# Side-chain swaps in a minibinder against FlbT

The binding site on the flagellar biosynthesis repressor FlbT from Parvularcula mixes nonpolar patches with charges of both signs. A binder has to cover hydrophobic side chains while placing its own charges among neighbouring acidic and basic groups. Sequence changes were examined here in a 94-residue helical minibinder. All structures and binding effects were computed, not measured, and may be mistaken.

Target sequence: MSGGLTLTLRPGEKFLVGGNLIQNGPRRSSVRICDDGVFVLRLSDALHPEEVTTPVRRAYHVAQMILATETSVEEGQTDLIDRLTQLCSIFEGTPEESLLARCLACAEEARFYGVLMGLKSLFTVEDRLLQTGVADDTYAAKCAIAGRR

Starting binder sequence: MSRWSRILEKFGYFDRESDEYKIEFLLSRIAYLMRERKIKRFSGELSEEDRREIVREVRELAREIREIIRRSGGKLGRKRKRFKRMVEKYERSL

Here is the predicted structure of the unmutated complex.
Amino acid sequence: MSGGLTLTLRPGEKFLVGGNLIQNGPRRSSVRICDDGVFVLRLSDALHPEEVTTPVRRAYHVAQMILATETSVEEGQTDLIDRLTQLCSIFEGTPEESLLARCLACAEEARFYGVLMGLKSLFTVEDRLLQTGVADDTYAAKCAIAGRR
Amino acid sequence: MSRWSRILEKFGYFDRESDEYKIEFLLSRIAYLMRERKIKRFSGELSEEDRREIVREVRELAREIREIIRRSGGKLGRKRKRFKRMVEKYERSL
């Protein structure tokens, strides 16, 4: 019972449905996307290229490109599954492991919006891990600097 | 020493000079420009100057990606074809 995706839209908010631009009217509104295979991306959820620098965000960006129809599902899905498999290995034994396993299952089932939202919830965790690693080596220091913009 | 450093190195975070990383960054720039063009076009905010500049920038980025692909040979593995197809798709959409 997936029930589809419900979006609460701000006045004038822009988003993509199947790669096509949709703009909400002048008032707050709500829409439900009833079919499971419809690709939706809020433009406010799109990462800027300068933000695509860390493992979770790089996986997020693949899901973003699929949902925006900027890469093929066949090739994007393969890339995303590979990245999510690697992330599952990185987070093995952590509280985040189960969320990443669900993201991987979503990707395997071509439910890319679920992948996007799941990975978005990990941004704060990723930032904390990279900040914790700053004291440990030079690469972590560079990542922390890049992440401060 | 943190095991995080080893894990990040394994996934390429210590080598931002890799050809794969460079291509992915350039593709994300193209995707951003194409999306920006679409948004401005439908909101009536796309000037002819903006349109020409986006076209020029996308073509320059596409050319740079192709040069990197050419120089990389077989090192990109399965991603080589994906990158080529993405660039071709973007250029057809200009």

In the starting model, binder helix 1 lay against target P55, I90, L129 and Y139. Helix 2 ran from target R58 past P49 and E70 to the strand residues K14 and L21, and helix 4 faced target E75 and D79. Each variant was built on the running best and compared with it. Swaps always refer to binder residues.

## Helix 2 and its neighbours

The first variant combined E24->R, F42->T and R85->I. In helix 2, E24 had formed salt bridges with target R58 and R83, and F42 had rested on target L21. In helix 4, R85 had paired with target E75. The combination was predicted to weaken binding greatly, and no reliable bound arrangement emerged. An arginine facing two target arginines was a plausible cause, but the variant also removed an aromatic contact and another ion pair, so no single swap could be blamed.

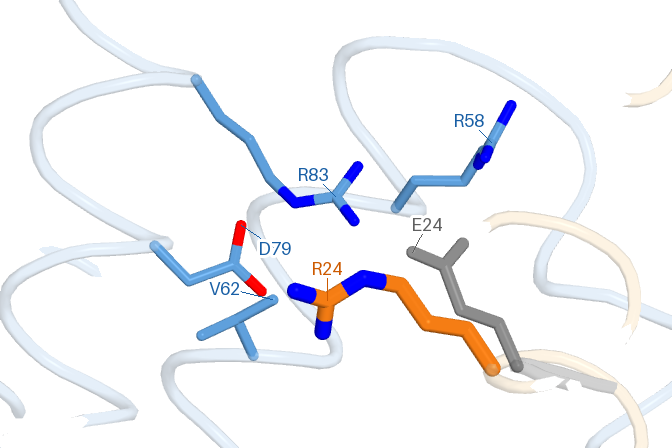
E24->R is shown near target R58, D79 and R83 with the variant overlaid on the earlier pose, the old side chain in gray, the new one in orange and target residues in blue. Throughout, dashed lines are the polar contacts of just the one model drawn; the discussion ignores those that don't recur across predictions.

Next came R29->M alone, at a helix 2 position that had packed against target P49. Predicted binding fell sharply, and the binder could not be placed with confidence. Methionine should be able to cover a proline, so that contact did not explain the result. The arginine's charge or hydrogen-bonding capacity may have mattered.

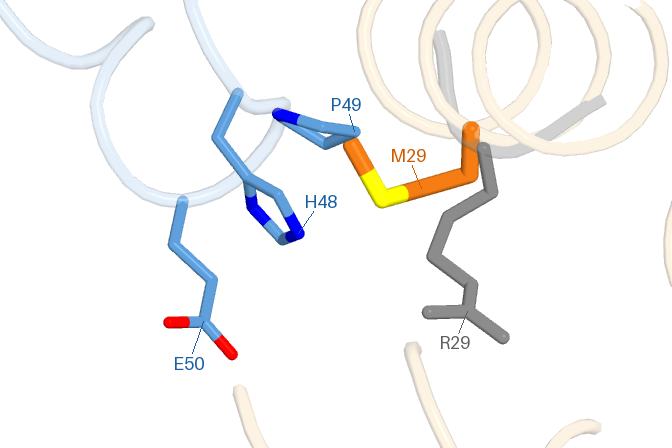
R29->M is overlaid on the earlier pose beside target H48, P49 and E50.

S28->G removed the side chain of the adjacent serine, which had also touched target P49. The swap was predicted to strengthen binding, and this variant became the running best. G28 only grazed target P49 and H61. Elsewhere, binder R3 reached target T94 and binder I7 reached target F91, while helix 4 lost contacts with target M65 and the T69 backbone. Glycine usually destabilizes a helix, but here the freed space may have let the binder settle more favorably.

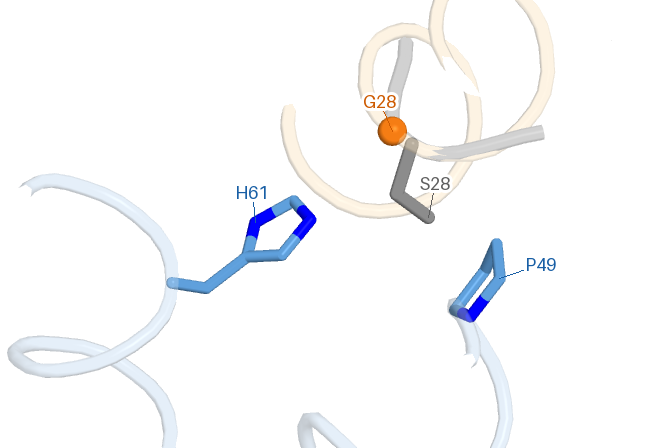
S28->G is shown with target P49 and H61.

R29->M was then tested in the G28 background, where the arginine made only glancing contact with target H48 and P49. A large loss of binding was predicted, again without a dependable pose. So light a contact could not account for so large an effect.

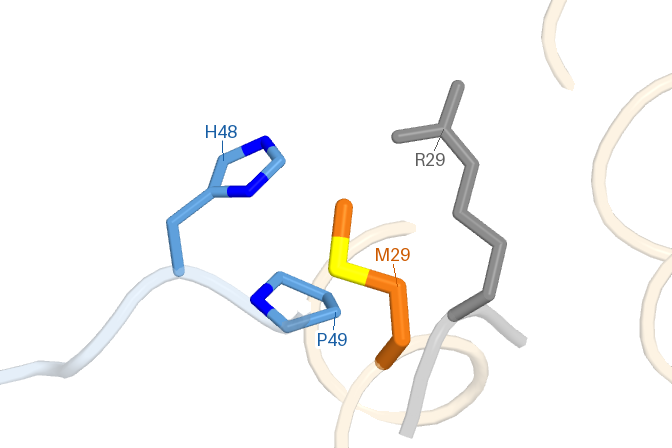
R29->M is superimposed on the earlier pose near target H48 and P49.

## Helix 1 and contacts across the site

One variant carried W4->M, A31->K and R82->S. W4 in helix 1 had lain on target L129, and A31 in helix 2 on target E70. R82 in helix 4 had packed against target E75 and D79, forming a salt bridge with the latter. Together the swaps were predicted to weaken binding severely, and the model gave no trustworthy complex. Crowding by the lysine or loss of the long side chain at 82 could have contributed, but the effects were not separable.

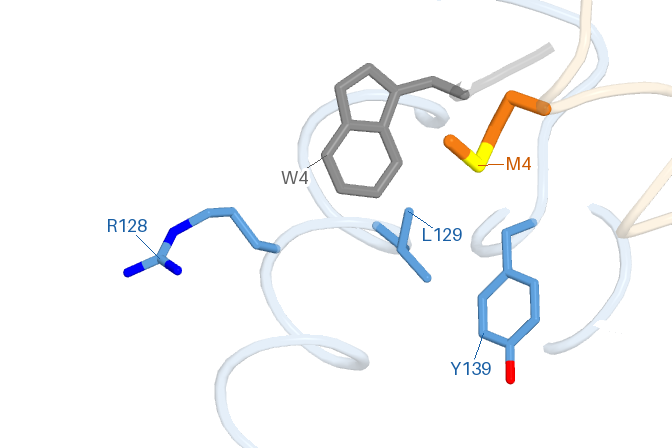
W4->M is shown with target R128, L129 and Y139.

Another combined R3->I, R35->Y and F42->V. R3 in helix 1 had touched target T94 and P95 and paired with target E96. In helix 2, R35 had formed a salt bridge with target E70, and F42 had covered target L21. The prediction was for much weaker binding. In a shifted pose, I3 retained only target T94, Y35 lay against target L16, A46 and A68, and V42 still met target L21, although binder I39 no longer did. The new packing, along with new backbone hydrogen bonds from binder R6, apparently failed to make up for two lost ion pairs.

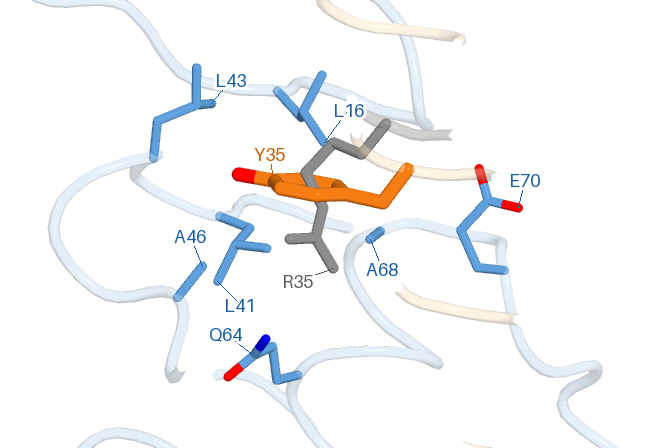
R35->Y is shown among target L16, L43, A46, A68 and E70.

W4->A cut back the tryptophan that had rested on target L129. Binding was predicted to strengthen, and the swap was carried forward with G28. The alanine only brushed target I90 and L129. Binder R29 regained its packing on target P49, while binder R3 lost its salt bridge to target E96. The indole thus appeared dispensable, and its bulk may have hindered the seating of helix 1.

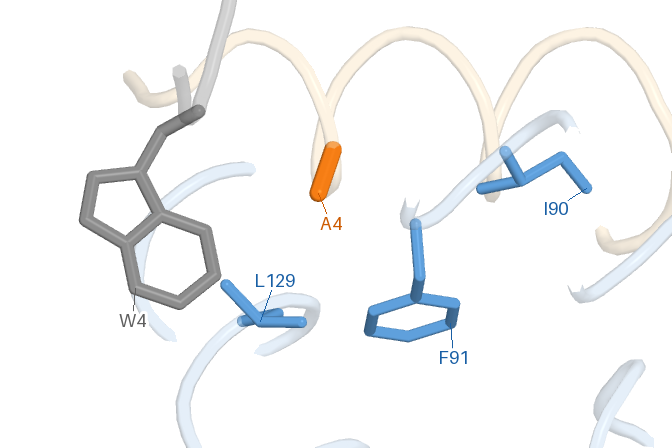
W4->A is shown with target I90, F91 and L129, with the old binder overlaid on the new pose.

## Arginines of helices 2 and 4

In the G28 and A4 background, R29->M replaced an arginine that now touched target P49 and R148. This was predicted to weaken binding greatly, leaving no credible pose. The same result in three backgrounds suggested a consistent need for something methionine lacked, although the contacts did not reveal what.

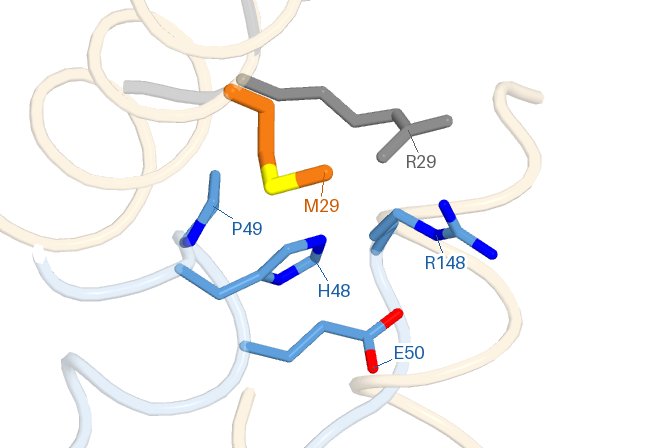
R29->M is overlaid on the earlier pose near target H48, P49, E50 and R148.

R35->E reversed the charge of the helix 2 residue paired with target E70. Modelled binding became far weaker, and no bound position could be assigned reliably. The likely reason was that an attractive pair had been replaced by two carboxylates that repel each other.

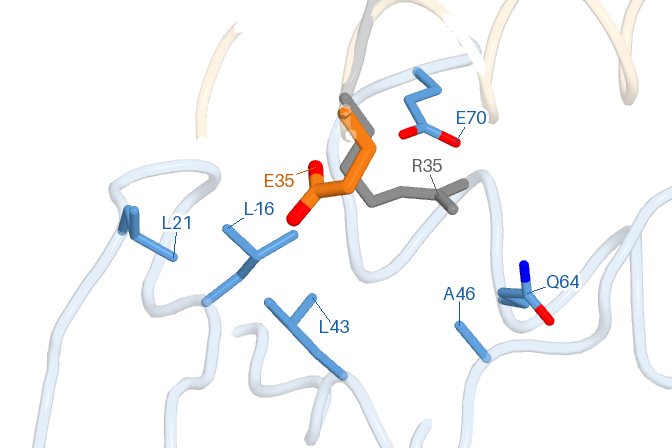
R35->E is superimposed on the earlier pose among target L16, L43, A46 and E70.

R85->H altered the helix 4 residue that formed a salt bridge with target E75. Predicted binding was essentially unchanged, and the running best kept its arginine. H85 hydrogen-bonded to target E75, the pose shifted, and binder R3 recovered its salt bridge to target E96. A polar contact seemed able to stand in for the ion pair, possibly helped by that recovery.

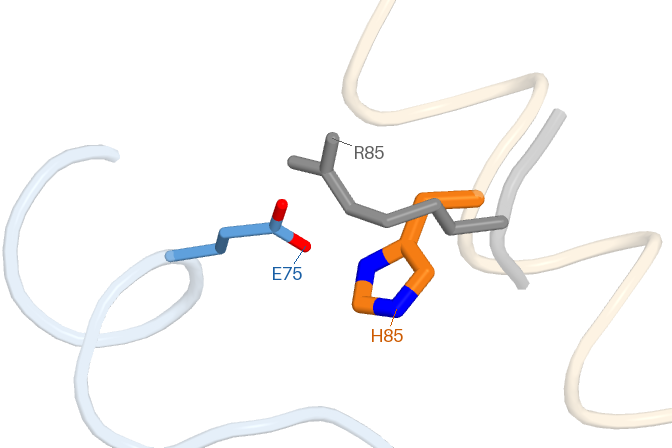
R85->H is shown with target E75.

## The faces of helices 1 and 4

S5->A, E9->I and R82->F were introduced together. In helix 1, S5 had hydrogen-bonded to the backbone of target L129, and E9 had made no persistent target contact. R82 had packed on target E75 and paired with target D79. The set was predicted to strengthen binding, and all three swaps entered the running best. The pose shifted, with A5 against target L129, I9 against target L130 and G133, and F82 against target E75. Binder M86 also picked up target T71. Added nonpolar coverage probably outweighed the lost polar contacts, though no swap was tested alone.

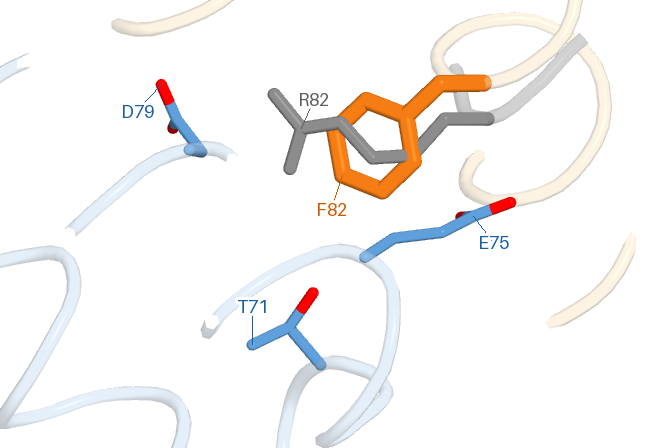
R82->F is shown with target T71, E75 and D79.

## Helix 2 along target E70 and the strands

R35->E was applied to this new running best, in which R35 still paired with target E70. The swap was predicted to weaken binding greatly. This time a pose was obtained, and it put E35 close to the like charge of target E70. Binder A31 lost its contact with that glutamate. New polar contacts from helix 4 to target E70 and D82 did not compensate, which supported repulsion and the lost salt bridge as the cause.

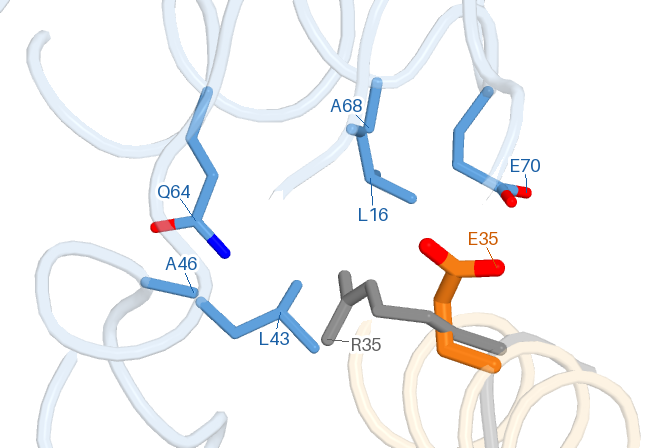
R35->E is shown among target L16, A46, Q64, A68 and E70.

A31->E changed the alanine one helical turn away, which had packed against target E70. Weaker binding was predicted, and the swap was not kept. E31 touched target M65 and E70, bringing another negative charge near the latter. Binder R35 lost its salt bridge to target E70, although binder K89 gained one, and binder I39 moved from target L21 to K14. The larger, acidic side chain probably disturbed the arrangement around the target glutamate.

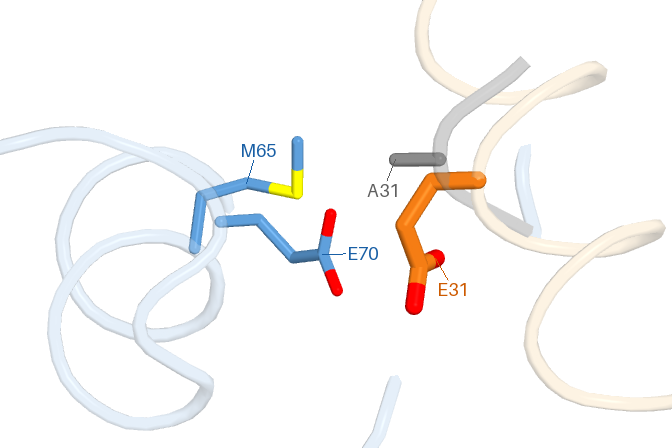
A31->E is shown with target M65 and E70.

A further variant joined I7->V, R35->E and S43->D. I7 had packed on target I90, R35 had paired with target E70, and S43 in helix 2 had lacked a stable target contact. These swaps were predicted to weaken binding, though less than R35->E alone had. V7 kept its contact with target I90, E35 lay on target L16 near the like charge of target E70, and D43 formed a salt bridge with target K14. That new pair may have offset part of the penalty, but it was not tested separately.

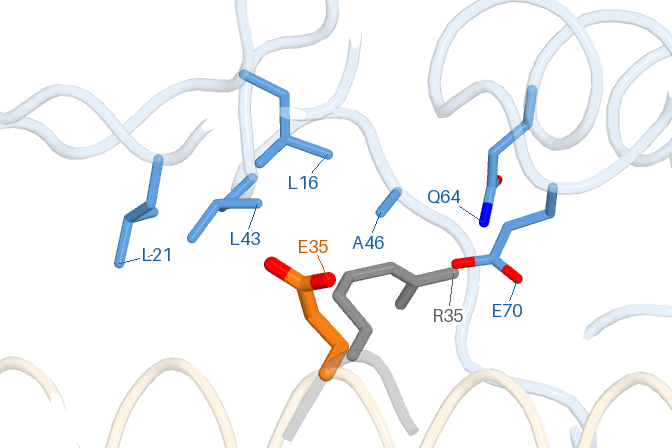
R35->E is shown among target L16, L21, L43, A46 and E70.

F42->I replaced the aromatic ring that lay on target L21. It made little difference to predicted binding, and the running best retained phenylalanine. I42 packed on the same leucine, and binder F11 gained a contact with target P55. A sizeable aliphatic side chain seemed to serve about as well as a ring.

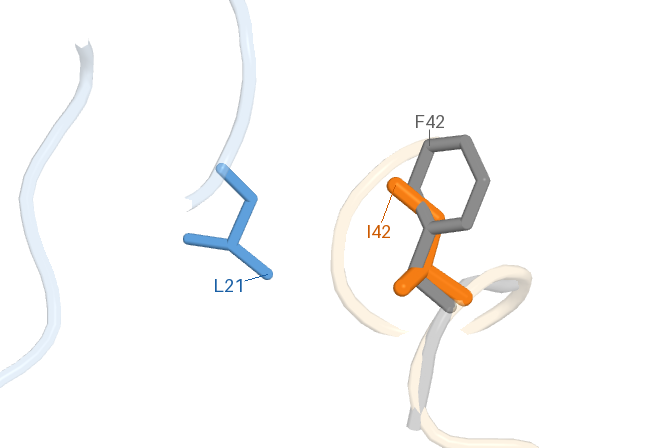
F42->I is shown with target L21.

Y13->R, R29->M and R35->E were also combined. Y13 in helix 1 had packed against target Y139, R29 against target P49, and R35 had paired with target E70. A steep drop in binding was predicted, with no well-defined complex. The swaps at 29 and 35 had each been very damaging alone, so the effect of Y13->R could not be judged.

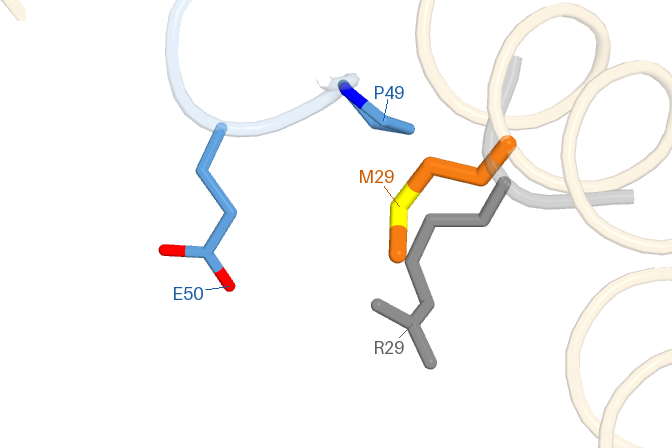
R29->M is overlaid on the earlier pose beside target P49 and E50.

## The assembled interface

The best design overall carried W4->A, S5->A, E9->I, S28->G and R82->F. It was predicted to bind far more strongly than the starting design, and its interface was modelled with confidence.

Final binder sequence: MSRAARILIKFGYFDRESDEYKIEFLLGRIAYLMRERKIKRFSGELSEEDRREIVREVRELAREIREIIRRSGGKLGRKRKFFKRMVEKYERSL

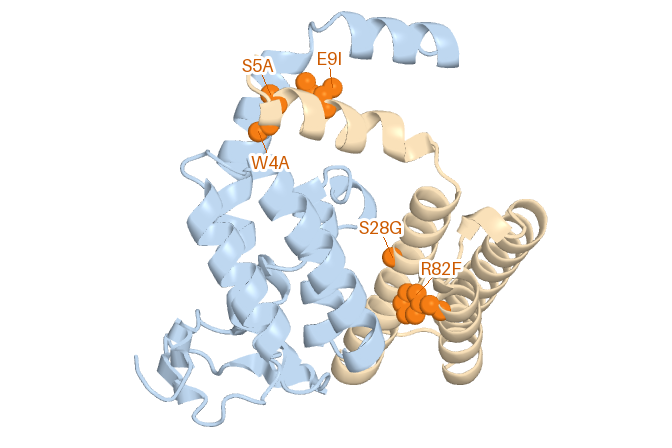
The final complex is shown with the target in pale blue, the binder in pale orange and side chains that differ from the start as orange spheres.

The predictions most clearly favored keeping two arginines in binder helix 2. R35 supplied a positive partner for target E70, and R29 beside target P49 could not be replaced by methionine, for reasons the contacts left unclear. Small side chains were favored at binder positions 28, facing target P49, and 4, near target L129. Nonpolar residues at 5, 9 and 82 were favored as a set, covering target L129, L130, G133 and E75.

Other positions were more permissive. Binder position 42 accepted phenylalanine or isoleucine against target L21, and position 85 accepted arginine or histidine opposite target E75. Binder E24 stayed paired with target R58 and R83, while I7 and L8 covered the patch around target I90, but none of these was tested alone. The predictions argued against acidic residues at binder positions 31 and 35 near target E70, and against assuming that a larger side chain or an extra contact would improve the fit.